# Designing a minibinder against CbiX

The binder covers a largely hydrophobic surface of helices, strands and loops, edged with charged residues, on the cobalamin (vitamin B12) biosynthesis protein CbiX from Gammaproteobacteria.

Target: MQLNSFDHIILLAHGSPDTKWKEPFEVITSNIVEKVGSDRVSLAFMELTTPTLEDVIQSLPVSKQKLAVLPLFLAVGRHLRQDVPAQIEDISQAQNRDITLLPPIGDDNAVRDAIEQSIIGRLSN

Starting 80-residue binder: SLWNQQLKQVLIAILKVIARAVGGITDAEVKEFVNKQSDKMVKKMLFGFFPVPDDEEKMSDQELDDLLEKELLKLLKDHQ

The predicted pose of the binder on its target:
Amino acid sequence: MQLNSFDHIILLAHGSPDTKWKEPFEVITSNIVEKVGSDRVSLAFMELTTPTLEDVIQSLPVSKQKLAVLPLFLAVGRHLRQDVPAQIEDISQAQNRDITLLPPIGDDNAVRDAIEQSIIGRLSN
Amino acid sequence: SLWNQQLKQVLIAILKVIARAVGGITDAEVKEFVNKQSDKMVKKMLFGFFPVPDDEEKMSDQELDDLLEKELLKLLKDHQ
Repeated sequence: MQLNSFDHIILLAHGSPDTKWKEPFEVITSNIVEKVGSDRVSLAFMELTTPTLEDVIQSLPVSKQKLAVLPLFLAVGRHLRQDVPAQIEDISQAQNRDITLLPPIGDDNAVRDAIEQSIIGRLSN
Repeated sequence: SLWNQQLKQVLIAILKVIARAVGGITDAEVKEFVNKQSDKMVKKMLFGFFPVPDDEEKMSDQELDDLLEKELLKLLKDHQ
């Protein structure tokens, strides 16, 4: 698998008013940064939690033109599908970046298969 | 337990998607990272991928298990 056509990858999580909400995401992101460097990946949040997607993208060097956003969502709502693409379009125009929205993790077949197997095992016991 | 092992497999699958998007991270590295986490941390990480109650830090292990089961089942029903 490749996907090295992007200058930077932004992991986009749900927000929450809980100040500890971001901690598990920070542990995941720190592990990734340890492997690939901080100049490759950033963590952003939809709302209620900083940094926002807009903040993260504005902080990137101008040389980083091709950006990917990966929504960290298993539960997919209509408003999140519509709001994220709209927000990305606004940021892309305002900050003159080429932003690609990747499919959310909940669309991945291996993820769905693992979820199905976990429930089958749970109900069979 | 089997449930905790299955939750680790769900998290591994999720992190592999992230690893493929970022590049430079092997499947073995993803598995190693997840296998180092306590069962409670695995559940907290999984919870981050759903809209969550404000106070999951105060939930017992059983309450976390019940909520994860509920949300995972809901996800399967919504995708069918």

All structures and binding outcomes here are computed, not measured. Each mutant is made from, and compared with, the working design, the best so far. Substitutions carry forward only where stated.

## P51G

Binder Pro51, in a loop, grazes target His14 and Ala75. What does glycine do here?

Prediction: Predicted binding is improved. Gly51 only brushes target His14 and Trp21, but binder Lys44 gains a salt bridge to target Glu23, and binder Phe49 reaches target Phe25. A more flexible loop may let helix 3 settle. P51G joins the working design.

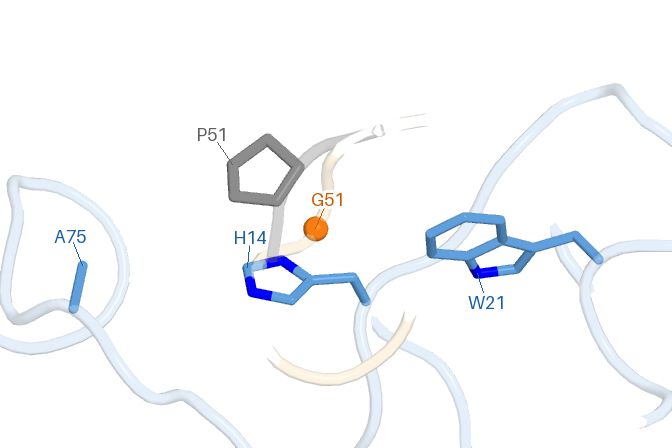
P51G near target His14, Trp21 and Ala75, with the old side chain gray, the new orange and target residues blue. The close-ups each come from a single predicted structure, whose polar contacts are dashed; the discussion ignores those that don't recur across predictions.

## I14K+V22L+F49G

Binder Ile14 and Phe49 share target Leu74 and Ile105, while binder Val22 sits against target Ile9 and Ile32. How does this triple substitution fare?

Prediction: Predicted affinity is far lower. No reliable pose emerges, so new contacts are unknown. Burying a charge and deleting an aromatic ring are both plausible causes.

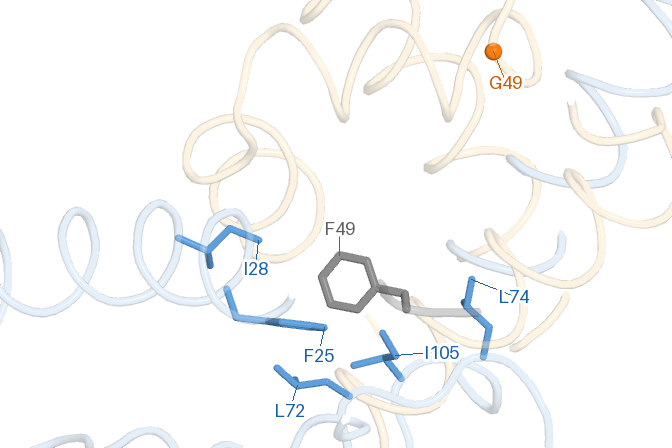
F49G overlaid on the working design's pose, with target Phe25, Leu72 and Leu74.

## L2Q+Q6R+A13G

Along binder helix 1, Leu2 skims target Asn125, Gln6 meets target Ser118, and Ala13 meets target Val111. Does changing them matter?

Prediction: Predicted binding is essentially unchanged. Gln2 hydrogen-bonds to target Asn125 and Arg6 adds target Gly121, while Gly13 nearly loses its contact. Small effects may cancel.

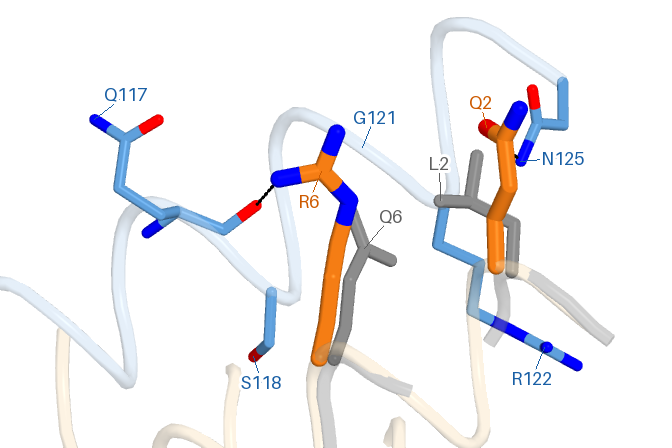
Q6R and L2Q beside target Ser118, Gly121 and Asn125.

## I14A+K44R+L75Y

Binder Ile14 touches target Leu74, Ile105 and Val111; Lys44 pairs with target Glu23; and Leu75, in helix 4, touches target Leu74 and Ala75. What follows from replacing all three?

Prediction: The combination is predicted to be advantageous. Tyr75 lies against target Leu74, Gly106, Arg112 and Ile115, hydrogen-bonding to the Gly106 backbone. Arg44 keeps the salt bridge and adds target Pro24 and a hydrogen bond to target Lys20's backbone. These additions probably outweigh the contacts lost by binder Ala14 and His79, though no substitution can be credited alone. All three carry forward.

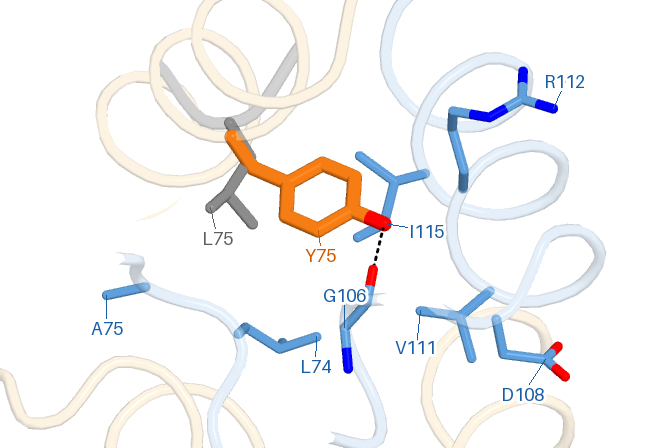
L75Y among target Leu74, Gly106, Arg112 and Ile115.

## Q6L

Binder Gln6 touches target Ser118 and hydrogen-bonds to the backbone of target Gln117. How does leucine compare?

Prediction: It is predicted to be tolerated. Leu6 rests on target Ser118 and Gly121, perhaps offsetting the lost hydrogen bond.

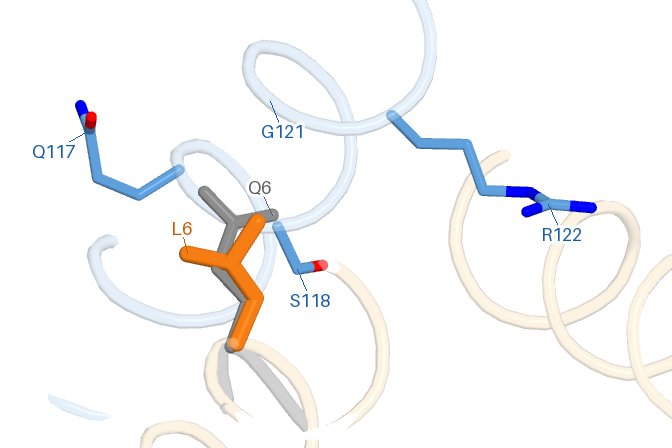
Q6L with target Gln117, Ser118 and Gly121.

## H79N

Binder His79, at the end of helix 4, lightly touches target Val76, Arg112 and nearby residues. What does asparagine change?

Prediction: Predicted affinity stays about level. Asn79 makes a backbone hydrogen bond with target Arg112, apparently worth little at this edge.

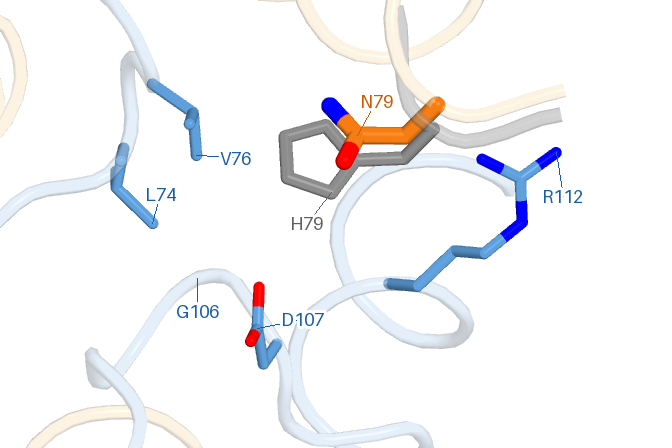
H79N near target Val76, Asp107 and Arg112.

## W3Q+A13V+G48Y

Binder Trp3 covers target Ser118 and Arg122, Ala13 meets target Val111, and Gly48 in helix 3 grazes target Trp21 and Phe25. What happens when their sizes change?

Prediction: A large predicted loss follows. Gln3 hydrogen-bonds to target Arg122, Val13 adds target Ala110 and Ala114, and Tyr48 presses against both aromatic rings. However, binder Ile18 and Val22 lose hydrophobic contacts, suggesting that added bulk displaces helix 1.

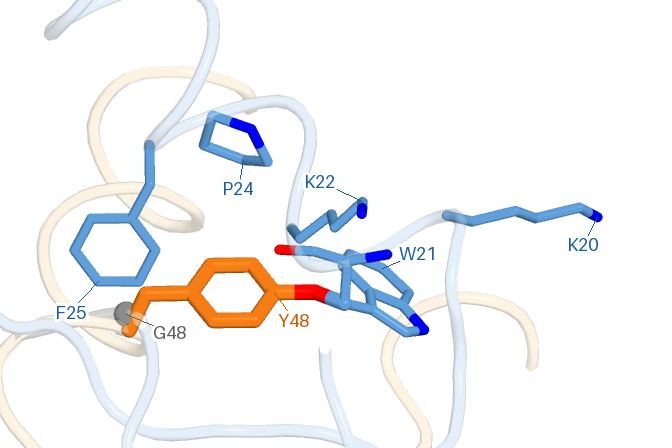
G48Y beside target Trp21 and Phe25.

## I18V

Binder Ile18, in helix 1, nestles against target Leu11, Leu70 and Leu72. Does one carbon fewer matter?

Prediction: The trim is predicted to be harmless. Val18 retains target Leu11 and Leu70, which seems sufficient.

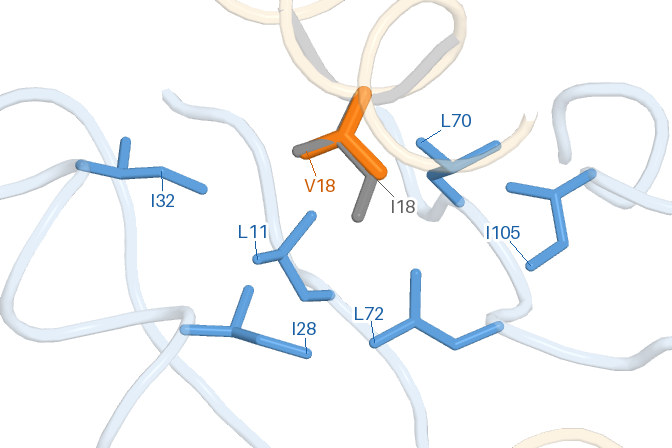
I18V with target Leu11, Leu70 and Leu72.

## F50V

Binder Phe50, in helix 3, leans on target Leu74. What does swapping its ring for valine do?

Prediction: Predicted binding is about the same. Val50 scarcely reaches target His14 and Leu74, so the ring probably contributes little.

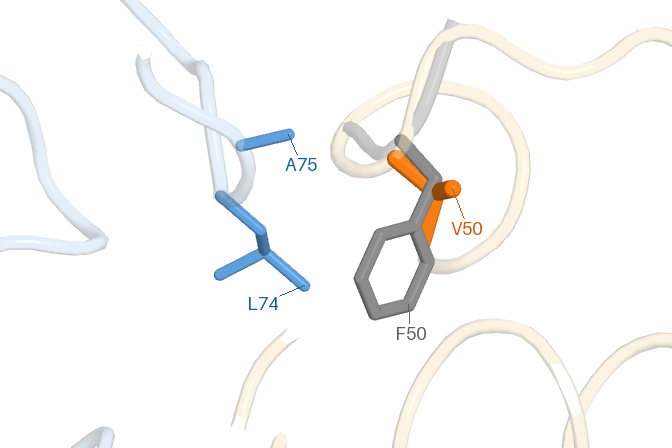
F50V near target Leu74 and Ala75.

## F49H+D66A+L73V

Binder Phe49 sits among target Phe25, Ile28, Leu72, Leu74 and Ile105. In binder helix 4, Asp66 pairs with target Arg122 and Leu73 touches target Ile119. How does this mutant compare?

Prediction: Predicted binding is reduced. His49 hydrogen-bonds to target Leu72's backbone but loses target Phe25, Ile28 and Ile105. Ala66 gives up the salt bridge, while Val73 keeps its partner. A polar ring in a greasy pocket may be the problem, though it is not tested alone.

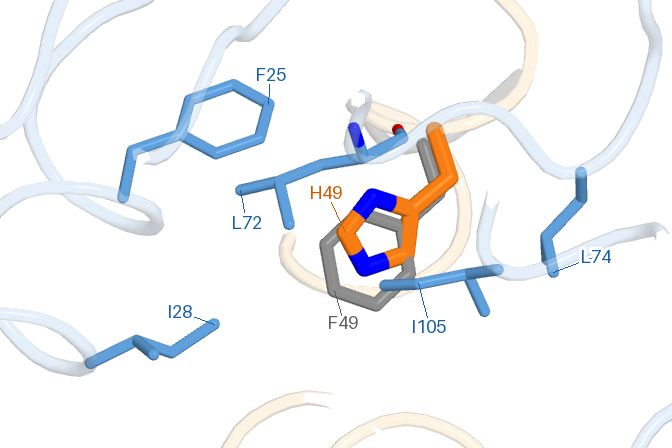
F49H among target Phe25, Ile28, Leu72, Leu74 and Ile105.

## F49L

Besides filling that pocket, binder Phe49 shares a backbone-to-backbone hydrogen bond with target Leu74. What if it becomes leucine?

Prediction: Leucine is predicted to be tolerated. It preserves that bond and contacts with target Leu72, Leu74 and Ile105, suggesting that hydrophobicity matters more than aromaticity.

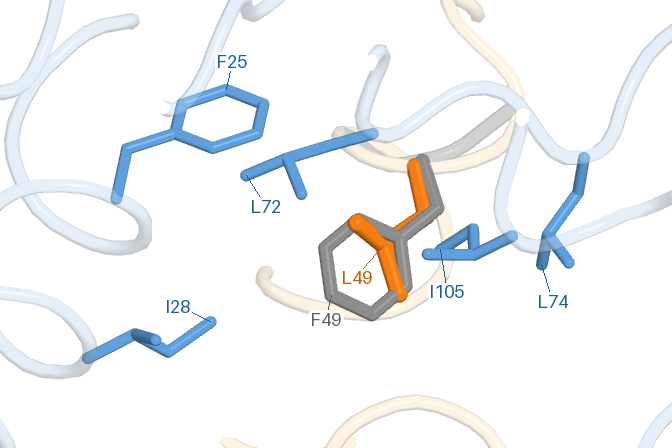
F49L with target Leu72, Leu74 and Ile105.

## A13F+V22W+F49Y

Binder Ala13 faces target Val111, Val22 touches target Ile9, Ile32 and Val36, and Phe49 occupies its pocket. What does enlarging all three do?

Prediction: The set is predicted to be very damaging. Phe13 and Trp22 touch more residues, but position 22 loses its backbone hydrogen bond to target Arg40. Tyr49 loses target Phe25 and Ile28, and binder Ile18 loses target Leu11 and Leu72. The large rings may wedge helix 1 out of place.

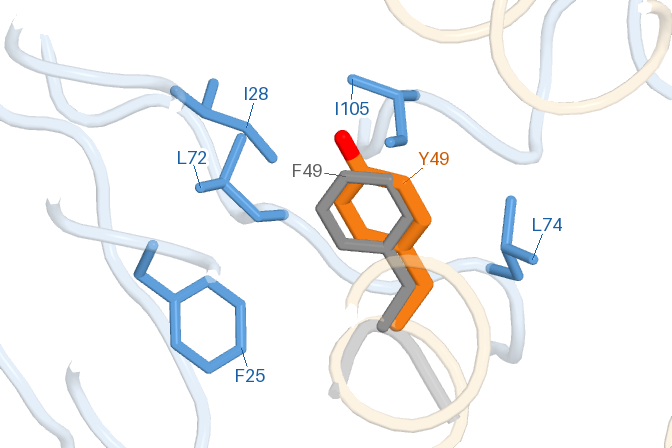
F49Y among target Phe25, Ile28, Leu72 and Leu74.

## L2A

Binder Leu2 just reaches target Gly121 and Asn125. What is the effect of shortening it?

Prediction: Predicted affinity hardly moves. Ala2 makes no lasting contact, consistent with a peripheral position.

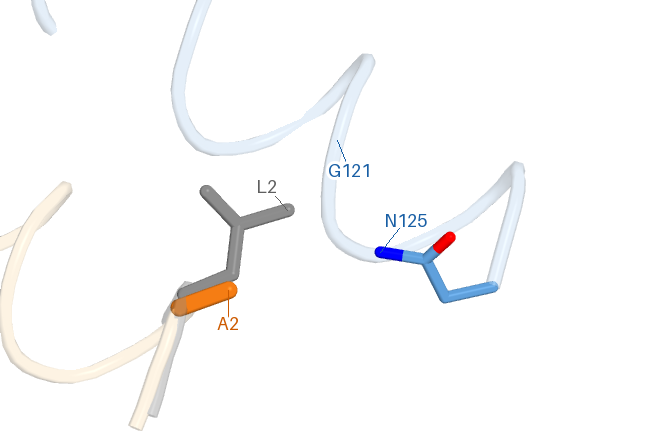
L2A near target Gly121 and Asn125.

## Q6Y+I18E+D66K

Binder Gln6 meets target Gln117 and Ser118, Ile18 touches three target leucines, and Asp66 pairs with target Arg122. How do a new ring and two charge changes fare?

Prediction: Predicted binding is roughly unchanged. Tyr6 spans target Gln117, Ser118 and Gly121, Glu18 touches target Leu11, Ile32 and Leu70, and Lys66 has no stable partner. The contacts do not explain why a charge is accepted among these hydrophobic residues.

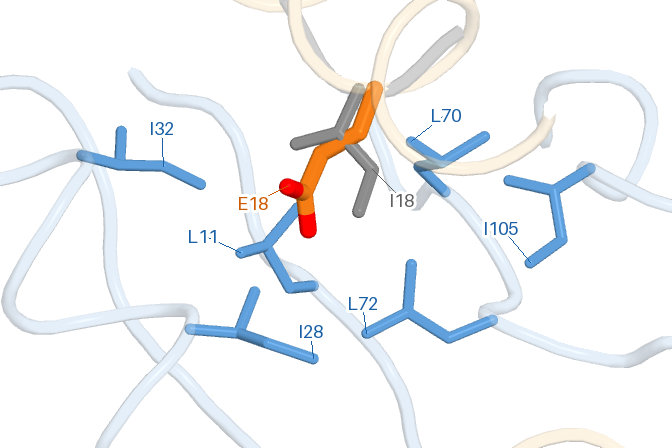
I18E with target Leu11, Ile32 and Leu70.

## E29D

Binder Glu29, in helix 2, forms a salt bridge with target Lys35. Does the acid's length matter?

Prediction: The substitution is predicted to be harmless, probably because Asp29 makes the same bridge.

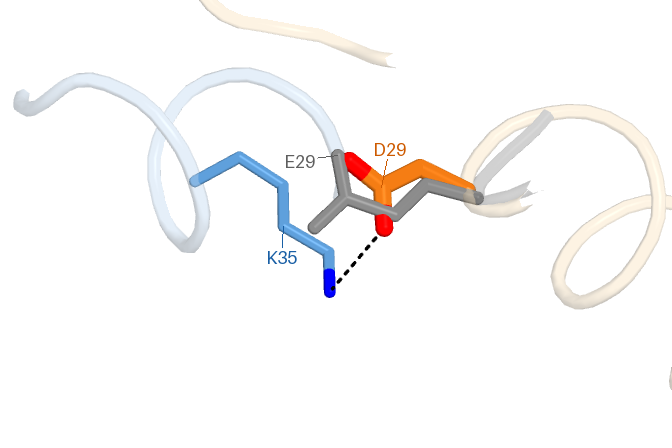
E29D beside target Lys35.

## V10N+L73V+Y75P

Binder Val10 and Tyr75 both contact target Ile115, and binder Leu73 touches target Ile119. What comes of these replacements?

Prediction: Predicted binding is sharply reduced. Asn10 hydrogen-bonds to target Ser118 and the Ile115 backbone, and Val73 holds its contact, but Pro75 merely grazes target Leu74. Proline removes the tyrosine's interactions and may distort helix 4; burying polar Asn10 could also be costly.

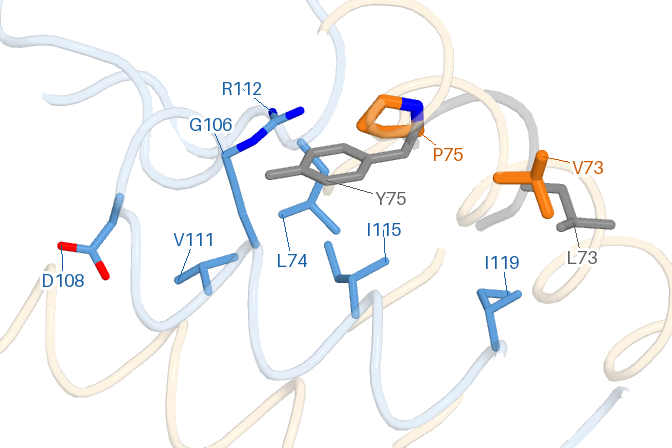
Y75P and L73V with target Leu74, Gly106, Ile115 and Ile119.

## Q9L+V17W+L76E

Binder Gln9 skims target Ala114, Val17 touches target Ile105 and Asp108, and Leu76 lies on target Ile115, Glu116 and Ile119. Where does this mutant land?

Prediction: Predicted affinity is lower. Leu9 remains marginal and Trp17 adds target Met1 and Pro103. Glu76 loses target Ile115 and sits near target Glu116, so charge repulsion may contribute, as may crowding by the tryptophan.

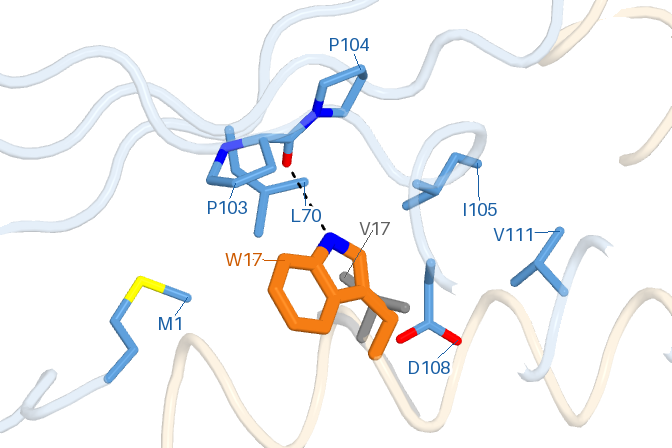
V17W among target Met1, Pro103, Ile105 and Asp108.

## E29T+F50Q+D66E

Binder Glu29 and Asp66 pair with target Lys35 and Arg122, respectively, while binder Phe50 touches target Leu74. What does this combination do?

Prediction: It is predicted to be tolerated. Thr29 still touches target Lys35, while Gln50 and Glu66 make only glancing contacts. Both salt bridges disappear, suggesting that they are dispensable.

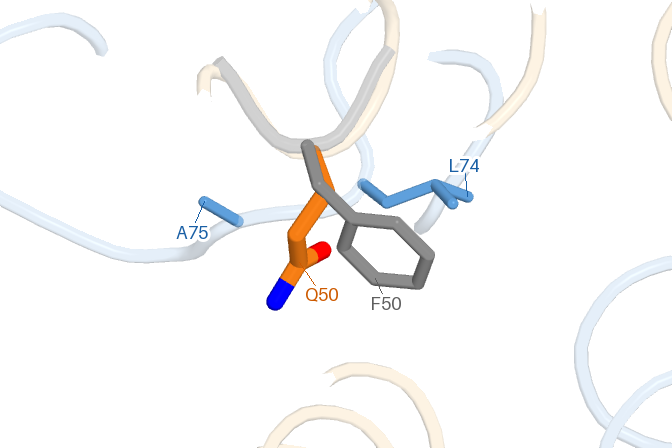
F50Q near target Leu74 and Ala75.

## L15R

Binder Leu15, in helix 1, rests on target Ile28. How does arginine fare?

Prediction: There is no clear predicted gain or loss. Arg15 touches target Ile28 and Ile32 and hydrogen-bonds to target Asn31; its aliphatic stem probably stands in for leucine.

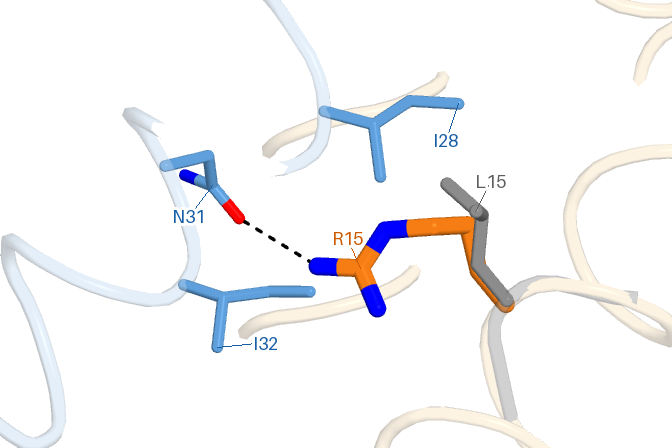
L15R with target Ile28, Asn31 and Ile32.

## What this target wants from a binder

The best design carries P51G+I14A+K44R+L75Y, and its predicted binding is greatly improved over the start.

Final sequence: SLWNQQLKQVLIAALKVIARAVGGITDAEVKEFVNKQSDKMVKRMLFGFFGVPDDEEKMSDQELDDLLEKELLKYLKDHQ

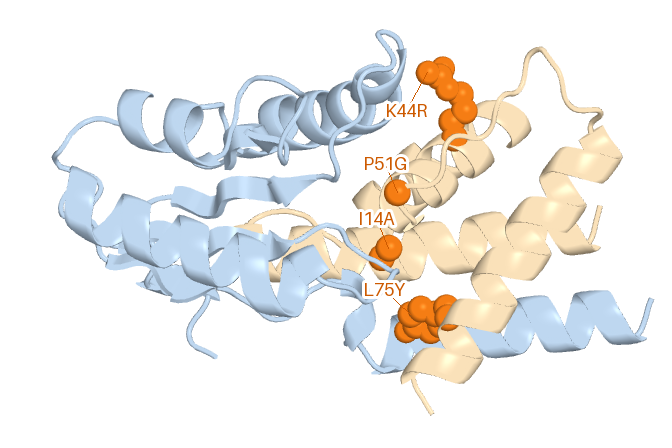
The final complex, with the target pale blue, the binder pale orange and side chains that differ from the start as orange spheres.

The predictions favor a hydrophobic center: phenylalanine or leucine at binder position 49 against target Leu72, Leu74 and Ile105, and nonpolar residues at binder positions 10 and 76 against target Ile115. They also favor binder Gly51 and, as a set, Ala14, Arg44 and Tyr75, the last two combining packing with hydrogen bonds to the target backbone. Binder positions 2, 6, 15, 18, 29, 50 and 79 appear permissive.

The predicted losses all involve several substitutions, so the cautions are tentative. In the binder, avoid extra bulk at positions 13, 17, 22 and 48, lysine at 14, glycine or histidine at 49, proline at 75, and an acid at 76 facing target Glu116.